Interviewer: What is the target?

Designer: A DUF3168 domain-containing protein from Tetragenococcus halophilus, possibly just one domain of it. The binder, a nanobody, addresses a mostly helical site with adjoining loops.

Interviewer: Here is the target sequence: MDFINAALPLVKFYNDTLDLFESVRANKLDSGAPLPALMVKQVDRTTIQLLVRADDDIEAMNLCEFIGNDIKRNFDRVKGINIFDIDFQTTPTPDLDEETDKPECWCYLDIKYFEN

And the starting nanobody: QVQLVESGGGLAKPGGSLRLSCVATGTVFGLATLGWYRQAPGKDRELVAEITSGGSTNYADSVKGRFTISRDDAKNAVYLQMSDLKSEDTAVYYCNINVKIPGSSRTVELNYWGQGTRVTVSS

The predicted pose of the binder on its target:
């Protein structure tokens, strides 16, 4: 069973193709990141976290929902993404970044790998 | 990079039919409003038809009853079925994807256009 990092291809894809976010980063967002910002983190072999930080809680929630649905429909078009399927594990959940007091919204996606 | 690829344009006789197709590459937007616009020589680009993510449609008065817009989100595609074509329908037809992500104080917007497909209706 091969380790496949799905988060890095997604970060590259959304940096290259969509102008929805001022920044897209793997693993963490710096406190000074231009907003709205997207973080993609592979939290374990089968789970990816999406997190959106924005100046406004409704924007964060709606962007998080949008990007999760876009990934679900379009992951097979992302170069270097070697997974069979990806889908929501959790629904978008509003939150607040403790350091910056900026609204956030996050969700987890489940990865299914090709059988070998 | 999001790209819109139109097809199905060409030459038709009055009363004829054409079906335009537009396929998005790169990504698809579940909240997107999809549209067809046209621009005749010497005129401004005008809306022909649009369809929201919820399936609501809007048509220009000049095409109501003759043209039908549809979408297939599984294929990242939008279609324009054109029937009873008239010489006034001669134009370059453009596919459009518009995404609006509302917030409290502003709306984040994306707006993508295809390069167009030519439709010529002549006897």
């Amino acid at each position: 069973m091969d380790f496949i990092n799905a988060a890095l291809p997604l970060v590259k894809f959304y940096n290259d193709t969509l102008d929805l976010f001022e920044s897209v980063r793997a693993n963490k967002l710096d406190s000074g990141a231009p907003l709205p910002a997207l973080m993609v983190k592979q939290v374990d072999r089968t789970t990816i976290q999406l997190l959106v930080r924005a100046d406004d809680d409704i924007e964060a929630m709606n962007l998080c929902e949008f990007i999760g649905n876009d990934i679900k429909r379009n992951f097979d078009r992302v170069k270097g993404i070697n997974i069979f399927d990806i889908d929501f594990q959790t629904t978008p959940t509003p939150d607040l970044d403790e350091e910056t007091d900026k609204p956030e919204c996050w969700c987890y996606l489940d990865i299914k790998y090709f059988e070998n | 990079q999001v790209q819109l690829v139109e097809s199905g344009g060409g030459l038709a006789k009055p009363g004829g039919s054409l079906r335009l197709s537009c396929v998005a590459t790169g990504t698809v937007f579940g909240l997107a409003t999809l549209g067809w616009y046209r621009q005749a020589p010497g005129k401004d680009r005008e809306l022909v038809a649009e369809i929201t993510s919820g399936g609501s449609t809007n048509y220009a008065d000049s095409v109501k009853g003759r043209f039908t817009i549809s979408r297939d989100d599984a294929k990242n595609a939008v279609y324009l079925q054109m029937s009873d074509l008239k010489s006034e329908d001669t134009a370059v037809y453009y596919c459009n994807i518009n995404v609006k992500i509302p917030g409290s104080s502003r709306t984040v917007e994306l707006n993508y256009w295809g390069q167009g497909t030519r439709v010529t209706v002549s006897s």

What does the site offer?

Designer: Hydrophobic target residues such as F13, L18, L20, L63 and F66 lie among charged ones such as D56, E59, D70 and R73. The nanobody, numbered sequentially rather than by an antibody scheme, approaches with CDR1 and CDR3. However plausible, the structures and binding effects here are all computed, not measured.

Interviewer: Does T27S, in CDR1, make the association less stable?

Designer: No, it is predicted to become more stable, so this mutant becomes the working design. Threonine touches target F13 and hydrogen-bonds to D70 and N74. Serine gives up those bonds and rests against F13 and T17. Shedding a methyl group may let the loop settle differently.

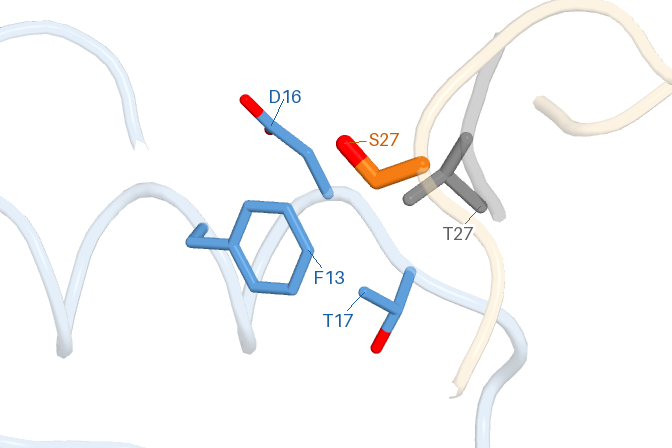
T27S near target F13, D16 and T17, with the old binder laid onto the new pose, the old side chain gray, the new one orange and target residues blue. Only one of the repeated predictions is pictured each time, with dashes for its possible hydrogen bonds; the description keeps to bonds found in a majority of the models.

Interviewer: A colleague thinks V99I, in CDR3, binds more poorly than the working design. Is that true?

Designer: The prediction agrees, so valine stays. It touches both target L20 and F66, whereas isoleucine keeps only F66. The extra carbon probably fits awkwardly between them.

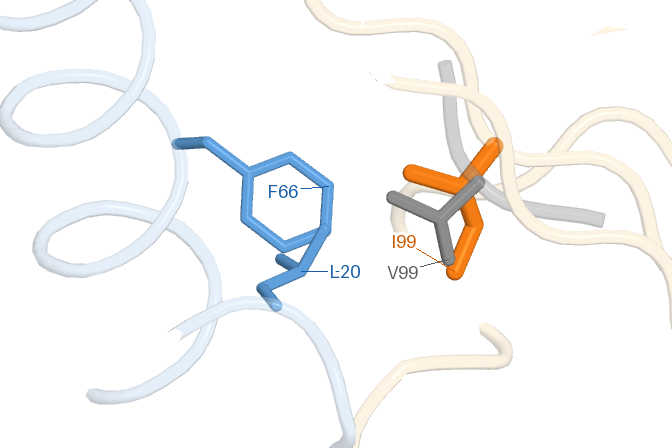
V99I beside target L20 and F66.

Interviewer: Which binds more tightly, the CDR1 mutant L31H or the working design?

Designer: The working design, as modelled. Leucine lies against target F66, N69, D70 and R73, and a backbone hydrogen bond links it to D70. Histidine retains only F66. A rigid, polar ring seems less able to follow this surface.

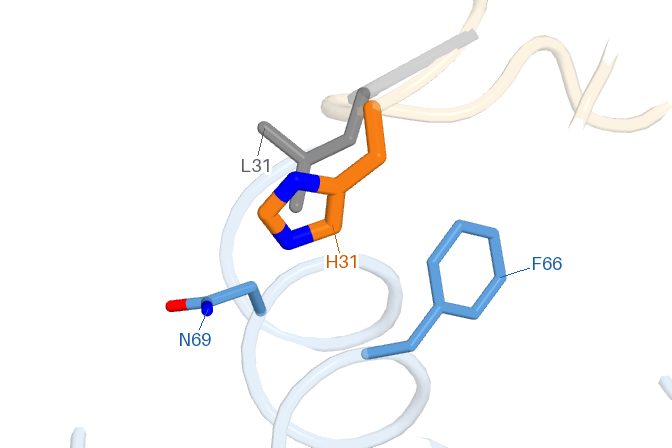
L31H beside target F66 and N69, with the old binder laid onto the new pose.

Interviewer: Does I101F, in CDR3, destabilize the association?

Designer: Yes, greatly, in the prediction. Isoleucine nestles against N62, L63 and F66 on a target helix. With phenylalanine, no reliable binding arrangement emerges. I infer that the space suits a compact hydrophobic group and cannot take the ring.

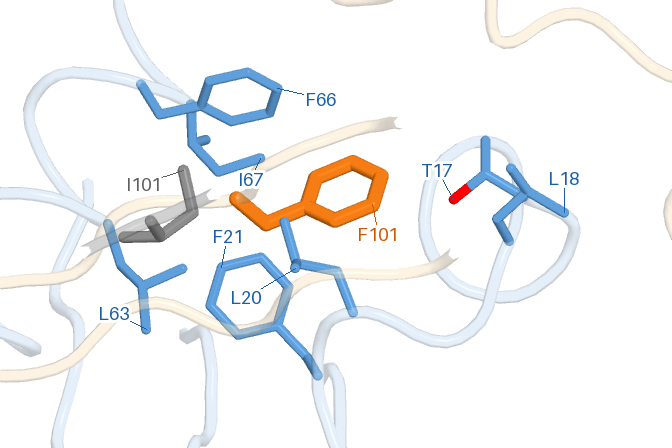
I101F laid onto the earlier design's pose, among target T17, L18, L20, F21, L63, F66 and I67.

Interviewer: My colleague expects poorer binding from L110A, also in CDR3. Your opinion?

Designer: Predicted binding is comparable, and the working design keeps leucine. It spans target L18, D19 and L20, while alanine reaches only L20. New contacts may compensate: binder V108 meets L20, binder Y112 hydrogen-bonds to the D19 backbone, and binder N76 touches target R77.

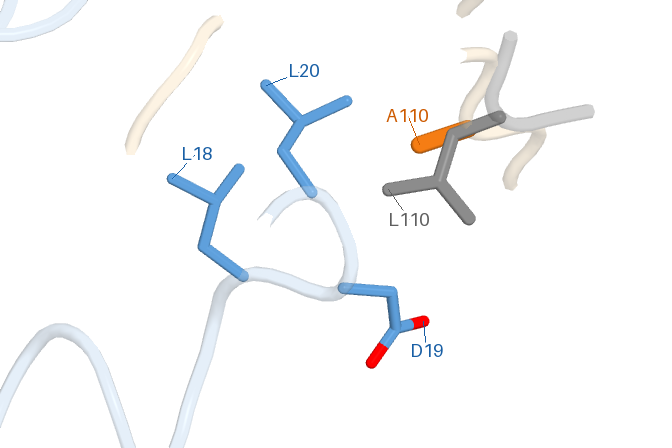
L110A beside target L18, D19 and L20.

Interviewer: Compare the CDR3 mutant Y112F with the working design. Which holds tighter?

Designer: The working design is predicted to, by a wide margin. Tyrosine leans on target L18, and with phenylalanine the complex has no trustworthy placement. Only a hydroxyl is removed, and that contact doesn't explain so large an effect.

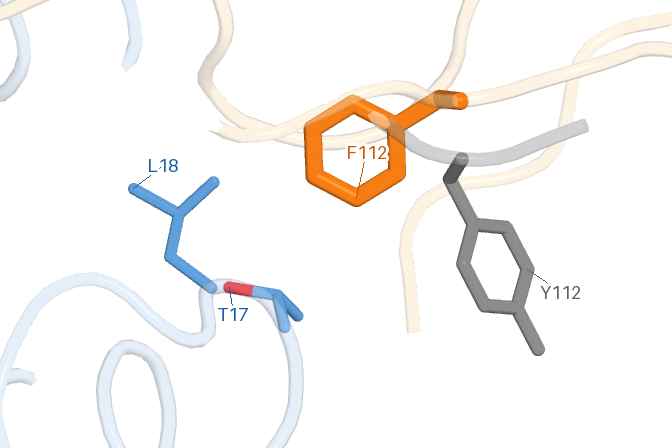
Y112F near target T17 and L18.

Interviewer: Does L31M make the association less stable?

Designer: No, the computed association is far more stable, and this becomes the working design. Methionine keeps leucine's contacts with target F66, N69, D70 and R73, including the backbone bond to D70. Nearby, binder S27 gains a backbone hydrogen bond with target T17, and binder V28 with target N74. A flexible, unbranched chain may let all of CDR1 seat better.

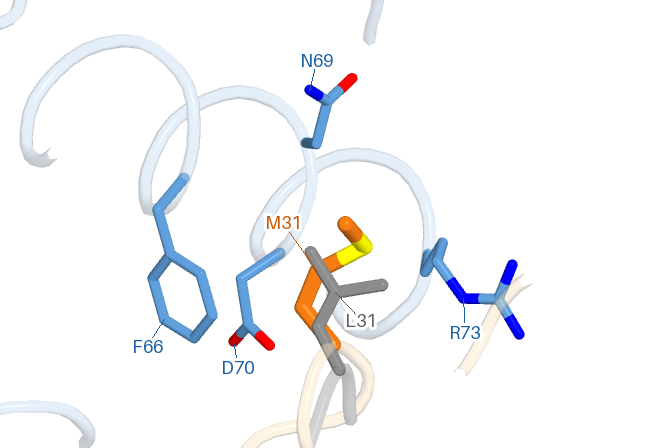
L31M against target F66, N69, D70 and R73.

Interviewer: Is my colleague right that M31I binds more poorly?

Designer: Yes, much more poorly, by prediction. Where methionine stretches across the target helix from F66 to R73, isoleucine leaves the nanobody without a dependable fit. Hydrophobicity alone seems insufficient, and branching next to the backbone may crowd the loop. Methionine stays.

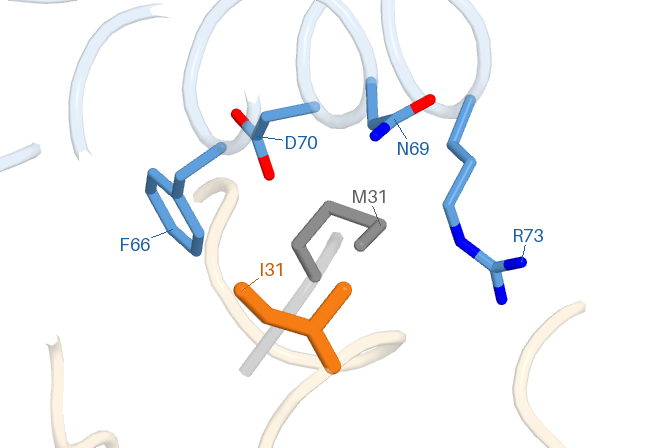
M31I with target F66, N69, D70 and R73.

Interviewer: Which binds more tightly, F29I in CDR1 or the working design?

Designer: The prediction strongly favors the working design. Phenylalanine sits among target Y14, T17, L18, L20, F66 and D70, while isoleucine makes no lasting contact. Binder V2 also leaves target L18, and binder S27 loses its D16 contact and its backbone bond with T17. The ring appears to anchor its neighbors too.

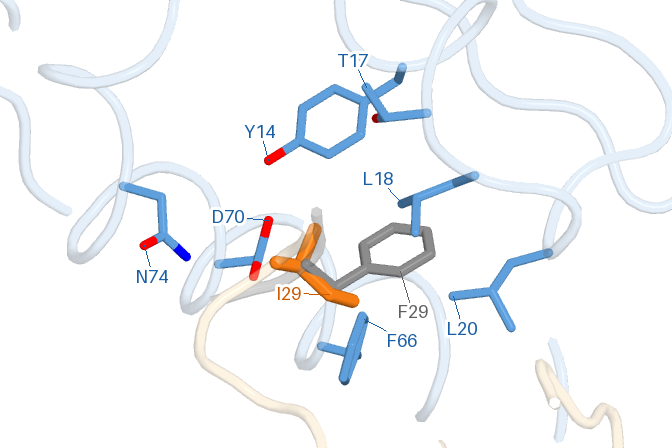
F29I amid target Y14, T17, L18, L20, F66, D70 and N74.

Interviewer: Does L110V weaken the association?

Designer: Yes, it is predicted to, so leucine remains. Valine touches the same target residues, L18, D19 and L20. Binder I101 gains target L20, while binder A74 loses a backbone hydrogen bond with target R77. Since alanine is tolerated, smaller size is an unlikely cause. Branching near the backbone might matter, but the contacts don't settle it.

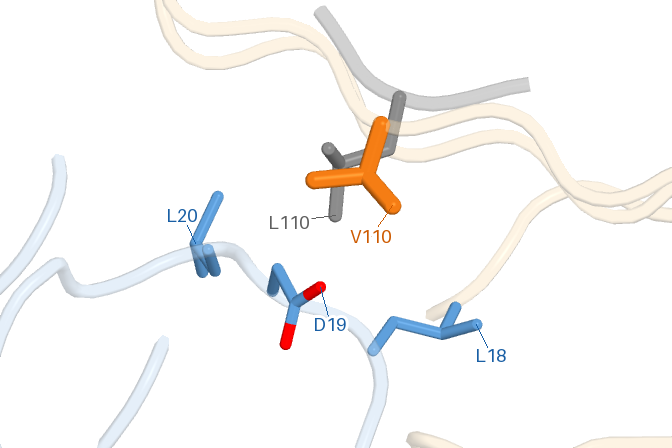
L110V beside target L18, D19 and L20.

Interviewer: My colleague suspects F29W binds worse than the working design. Does it?

Designer: Far worse, as modelled. Tryptophan loses phenylalanine's packing and makes only a backbone hydrogen bond with target D70. As with isoleucine, binder V2 parts from target L18, and binder S27 from D16 and its T17 bond. The double ring is probably too bulky for the pocket.

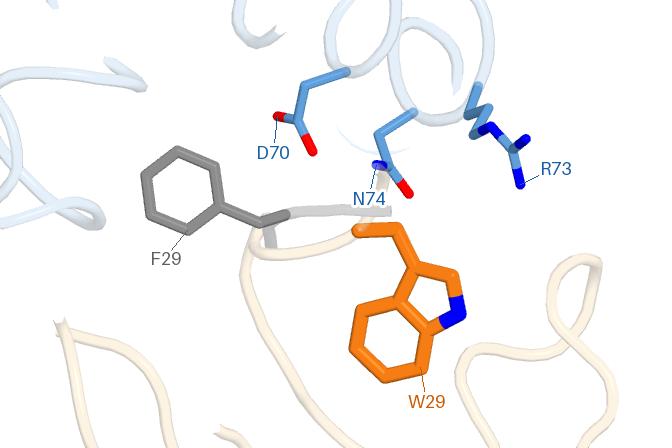
F29W near target D70, R73 and N74, with the old binder laid onto the new pose.

Interviewer: Between V28H, in CDR1, and the working design, which binds more tightly?

Designer: The working design, with a large predicted advantage. Valine's link to the target is a backbone hydrogen bond with N74. Histidine loses it and touches F13 instead. Binder S27 loses target F13 and D16, and binder V2 loses L18, which suggests the ring displaces the loop.

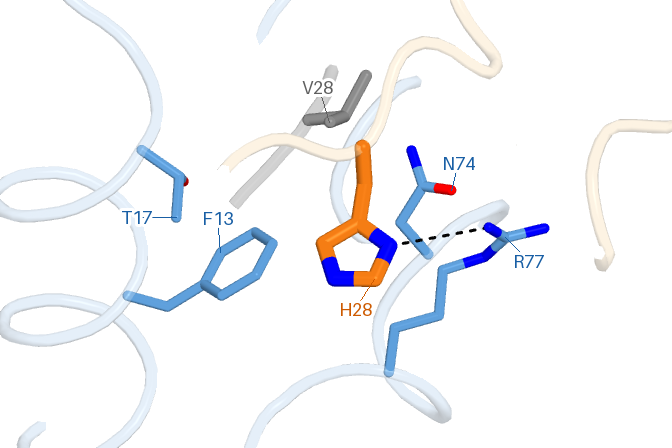
V28H near target F13, T17, N74 and R77.

Interviewer: Does P102V, in CDR3, make the association less stable?

Designer: Yes, computed stability falls, and proline stays. Both residues form a backbone hydrogen bond with target N62. In the mutant, binder S104 gains target I58 and binder S105 bonds to D56, but binder V108 leaves E59 and binder L110 leaves D19. Proline's rigidity may hold the loop in a more useful shape.

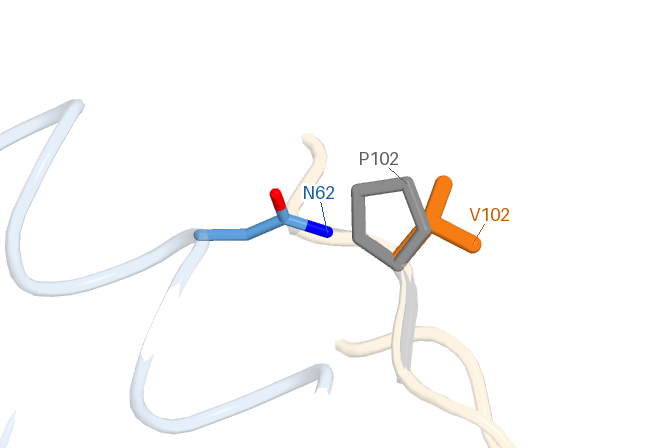
P102V beside target N62.

Interviewer: Does F29Y bind more poorly, as my colleague thinks?

Designer: No, it is predicted to bind more strongly, and becomes the working design. Tyrosine preserves the ring's contacts with target Y14, T17, L18, L20, F66 and D70, and adds a hydrogen bond to the L18 backbone. That apparently outweighs binder A74 losing its backbone bond with target R77 and binder L110 losing D19.

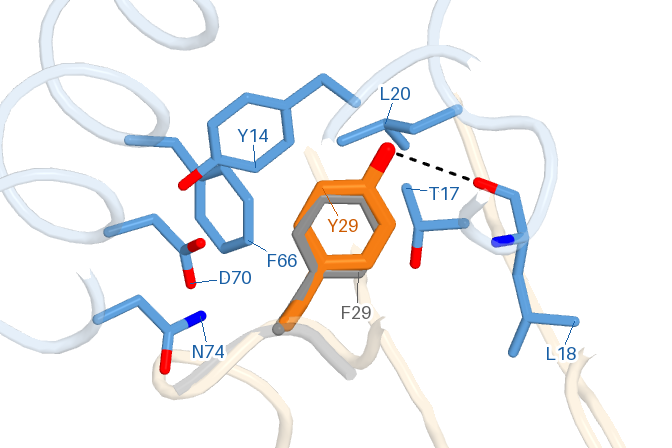
F29Y amid target Y14, T17, L18, L20, F66, D70 and N74.

Interviewer: Compare I101R with the working design. Which is tighter?

Designer: The working design is expected to be much tighter. Isoleucine covers target N62, L63 and F66, while arginine yields no convincing complex. Although target E59 is nearby, a long, charged chain probably cannot be buried here. With phenylalanine also faring badly, the position seems to need compactness.

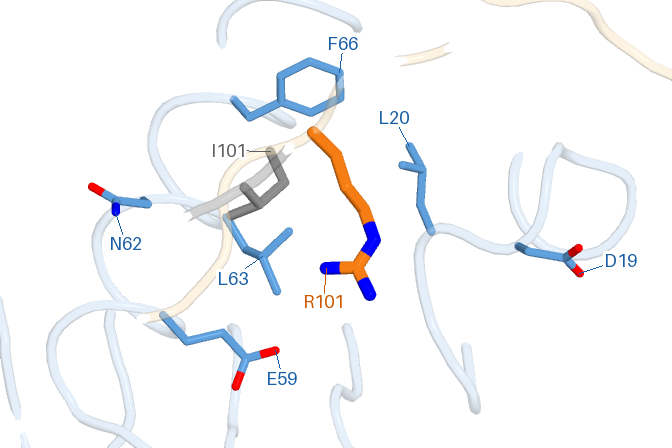
I101R near target D19, L20, E59, N62, L63 and F66.

Interviewer: Does V108L, in CDR3, make the association less stable?

Designer: No, predicted stability is about the same, so valine is retained. It touches target E59, and leucine reaches L20 and L63 as well. The broader contact brings no clear benefit, perhaps because this position is peripheral.

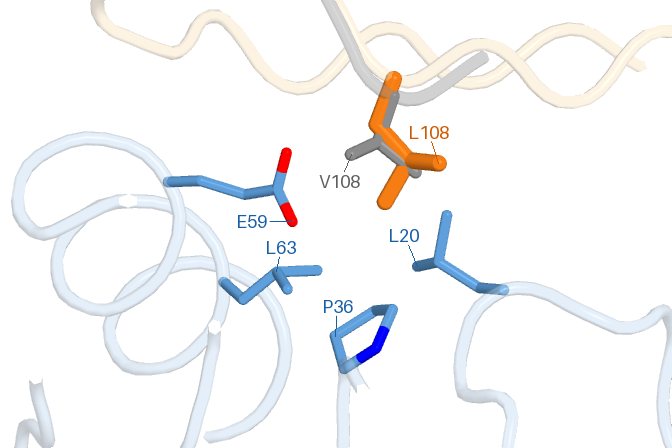
V108L near target L20, P36, E59 and L63.

Interviewer: My colleague thinks S27D binds more poorly. Do you agree?

Designer: Yes, the predicted loss is large. Serine touches target F13, D16 and T17, with a backbone hydrogen bond to T17, while aspartate keeps only F13. Binder V2 also loses target T17, binder V28 its bond with N74, and binder M31 its contact with R73. Repulsion from target D16 may push CDR1 out of place.

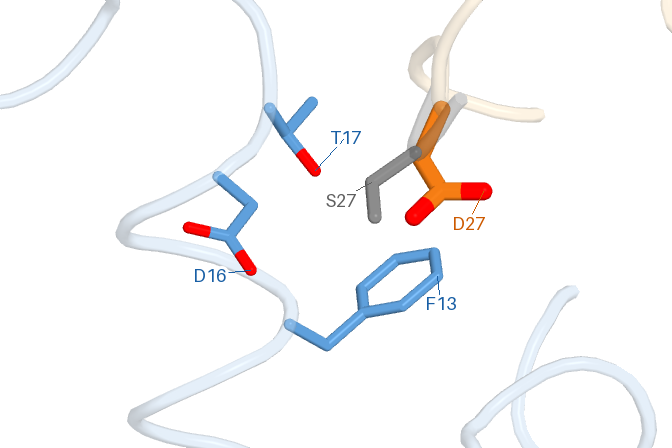
S27D beside target F13, D16 and T17.

Interviewer: Which design comes out best overall?

Designer: The one carrying T27S, F29Y and L31M. It is predicted to bind far better than the start, with a confidently modelled interface.

Its sequence is: QVQLVESGGGLAKPGGSLRLSCVATGSVYGMATLGWYRQAPGKDRELVAEITSGGSTNYADSVKGRFTISRDDAKNAVYLQMSDLKSEDTAVYYCNINVKIPGSSRTVELNYWGQGTRVTVSS

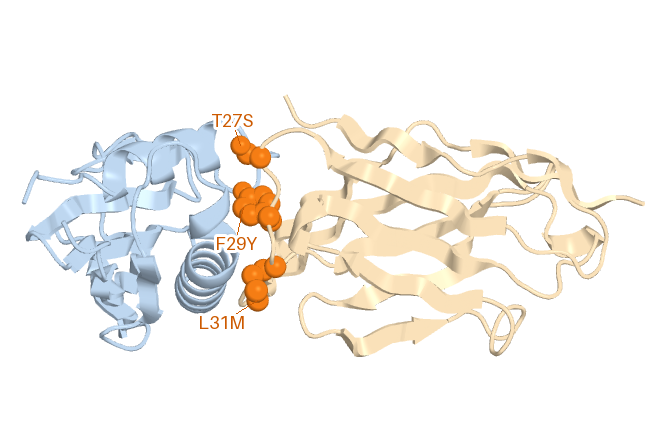
The whole final complex, with the target pale blue, the binder pale orange and side chains that differ from the start as orange spheres.

Interviewer: So what does this target want from a binder?

Designer: The predictions favor a closely fitted CDR1. Binder position 29 wants a single aromatic ring in the pocket lined by target Y14, L18, L20 and F66, preferably tyrosine, which also bonds to the L18 backbone. Position 31 favors flexible methionine along the target helix, 27 a small, neutral serine, and 28 valine over histidine.

In CDR3, they favor compact V99 and I101 against target F66, proline at 102 and tyrosine at 112. Binder S104 hydrogen-bonds to target D56 and binder R106 forms a salt bridge with target E59, though no mutation tests either. Binder position 108 accepts valine or leucine, and 110 leucine or alanine, but valine less well.

The predictions argue against extra bulk at binder 99 and 101, charge at 27 or 101, isoleucine or tryptophan at 29, and isoleucine or histidine at 31. On this surface, they reward the right shape more than added hydrophobic area.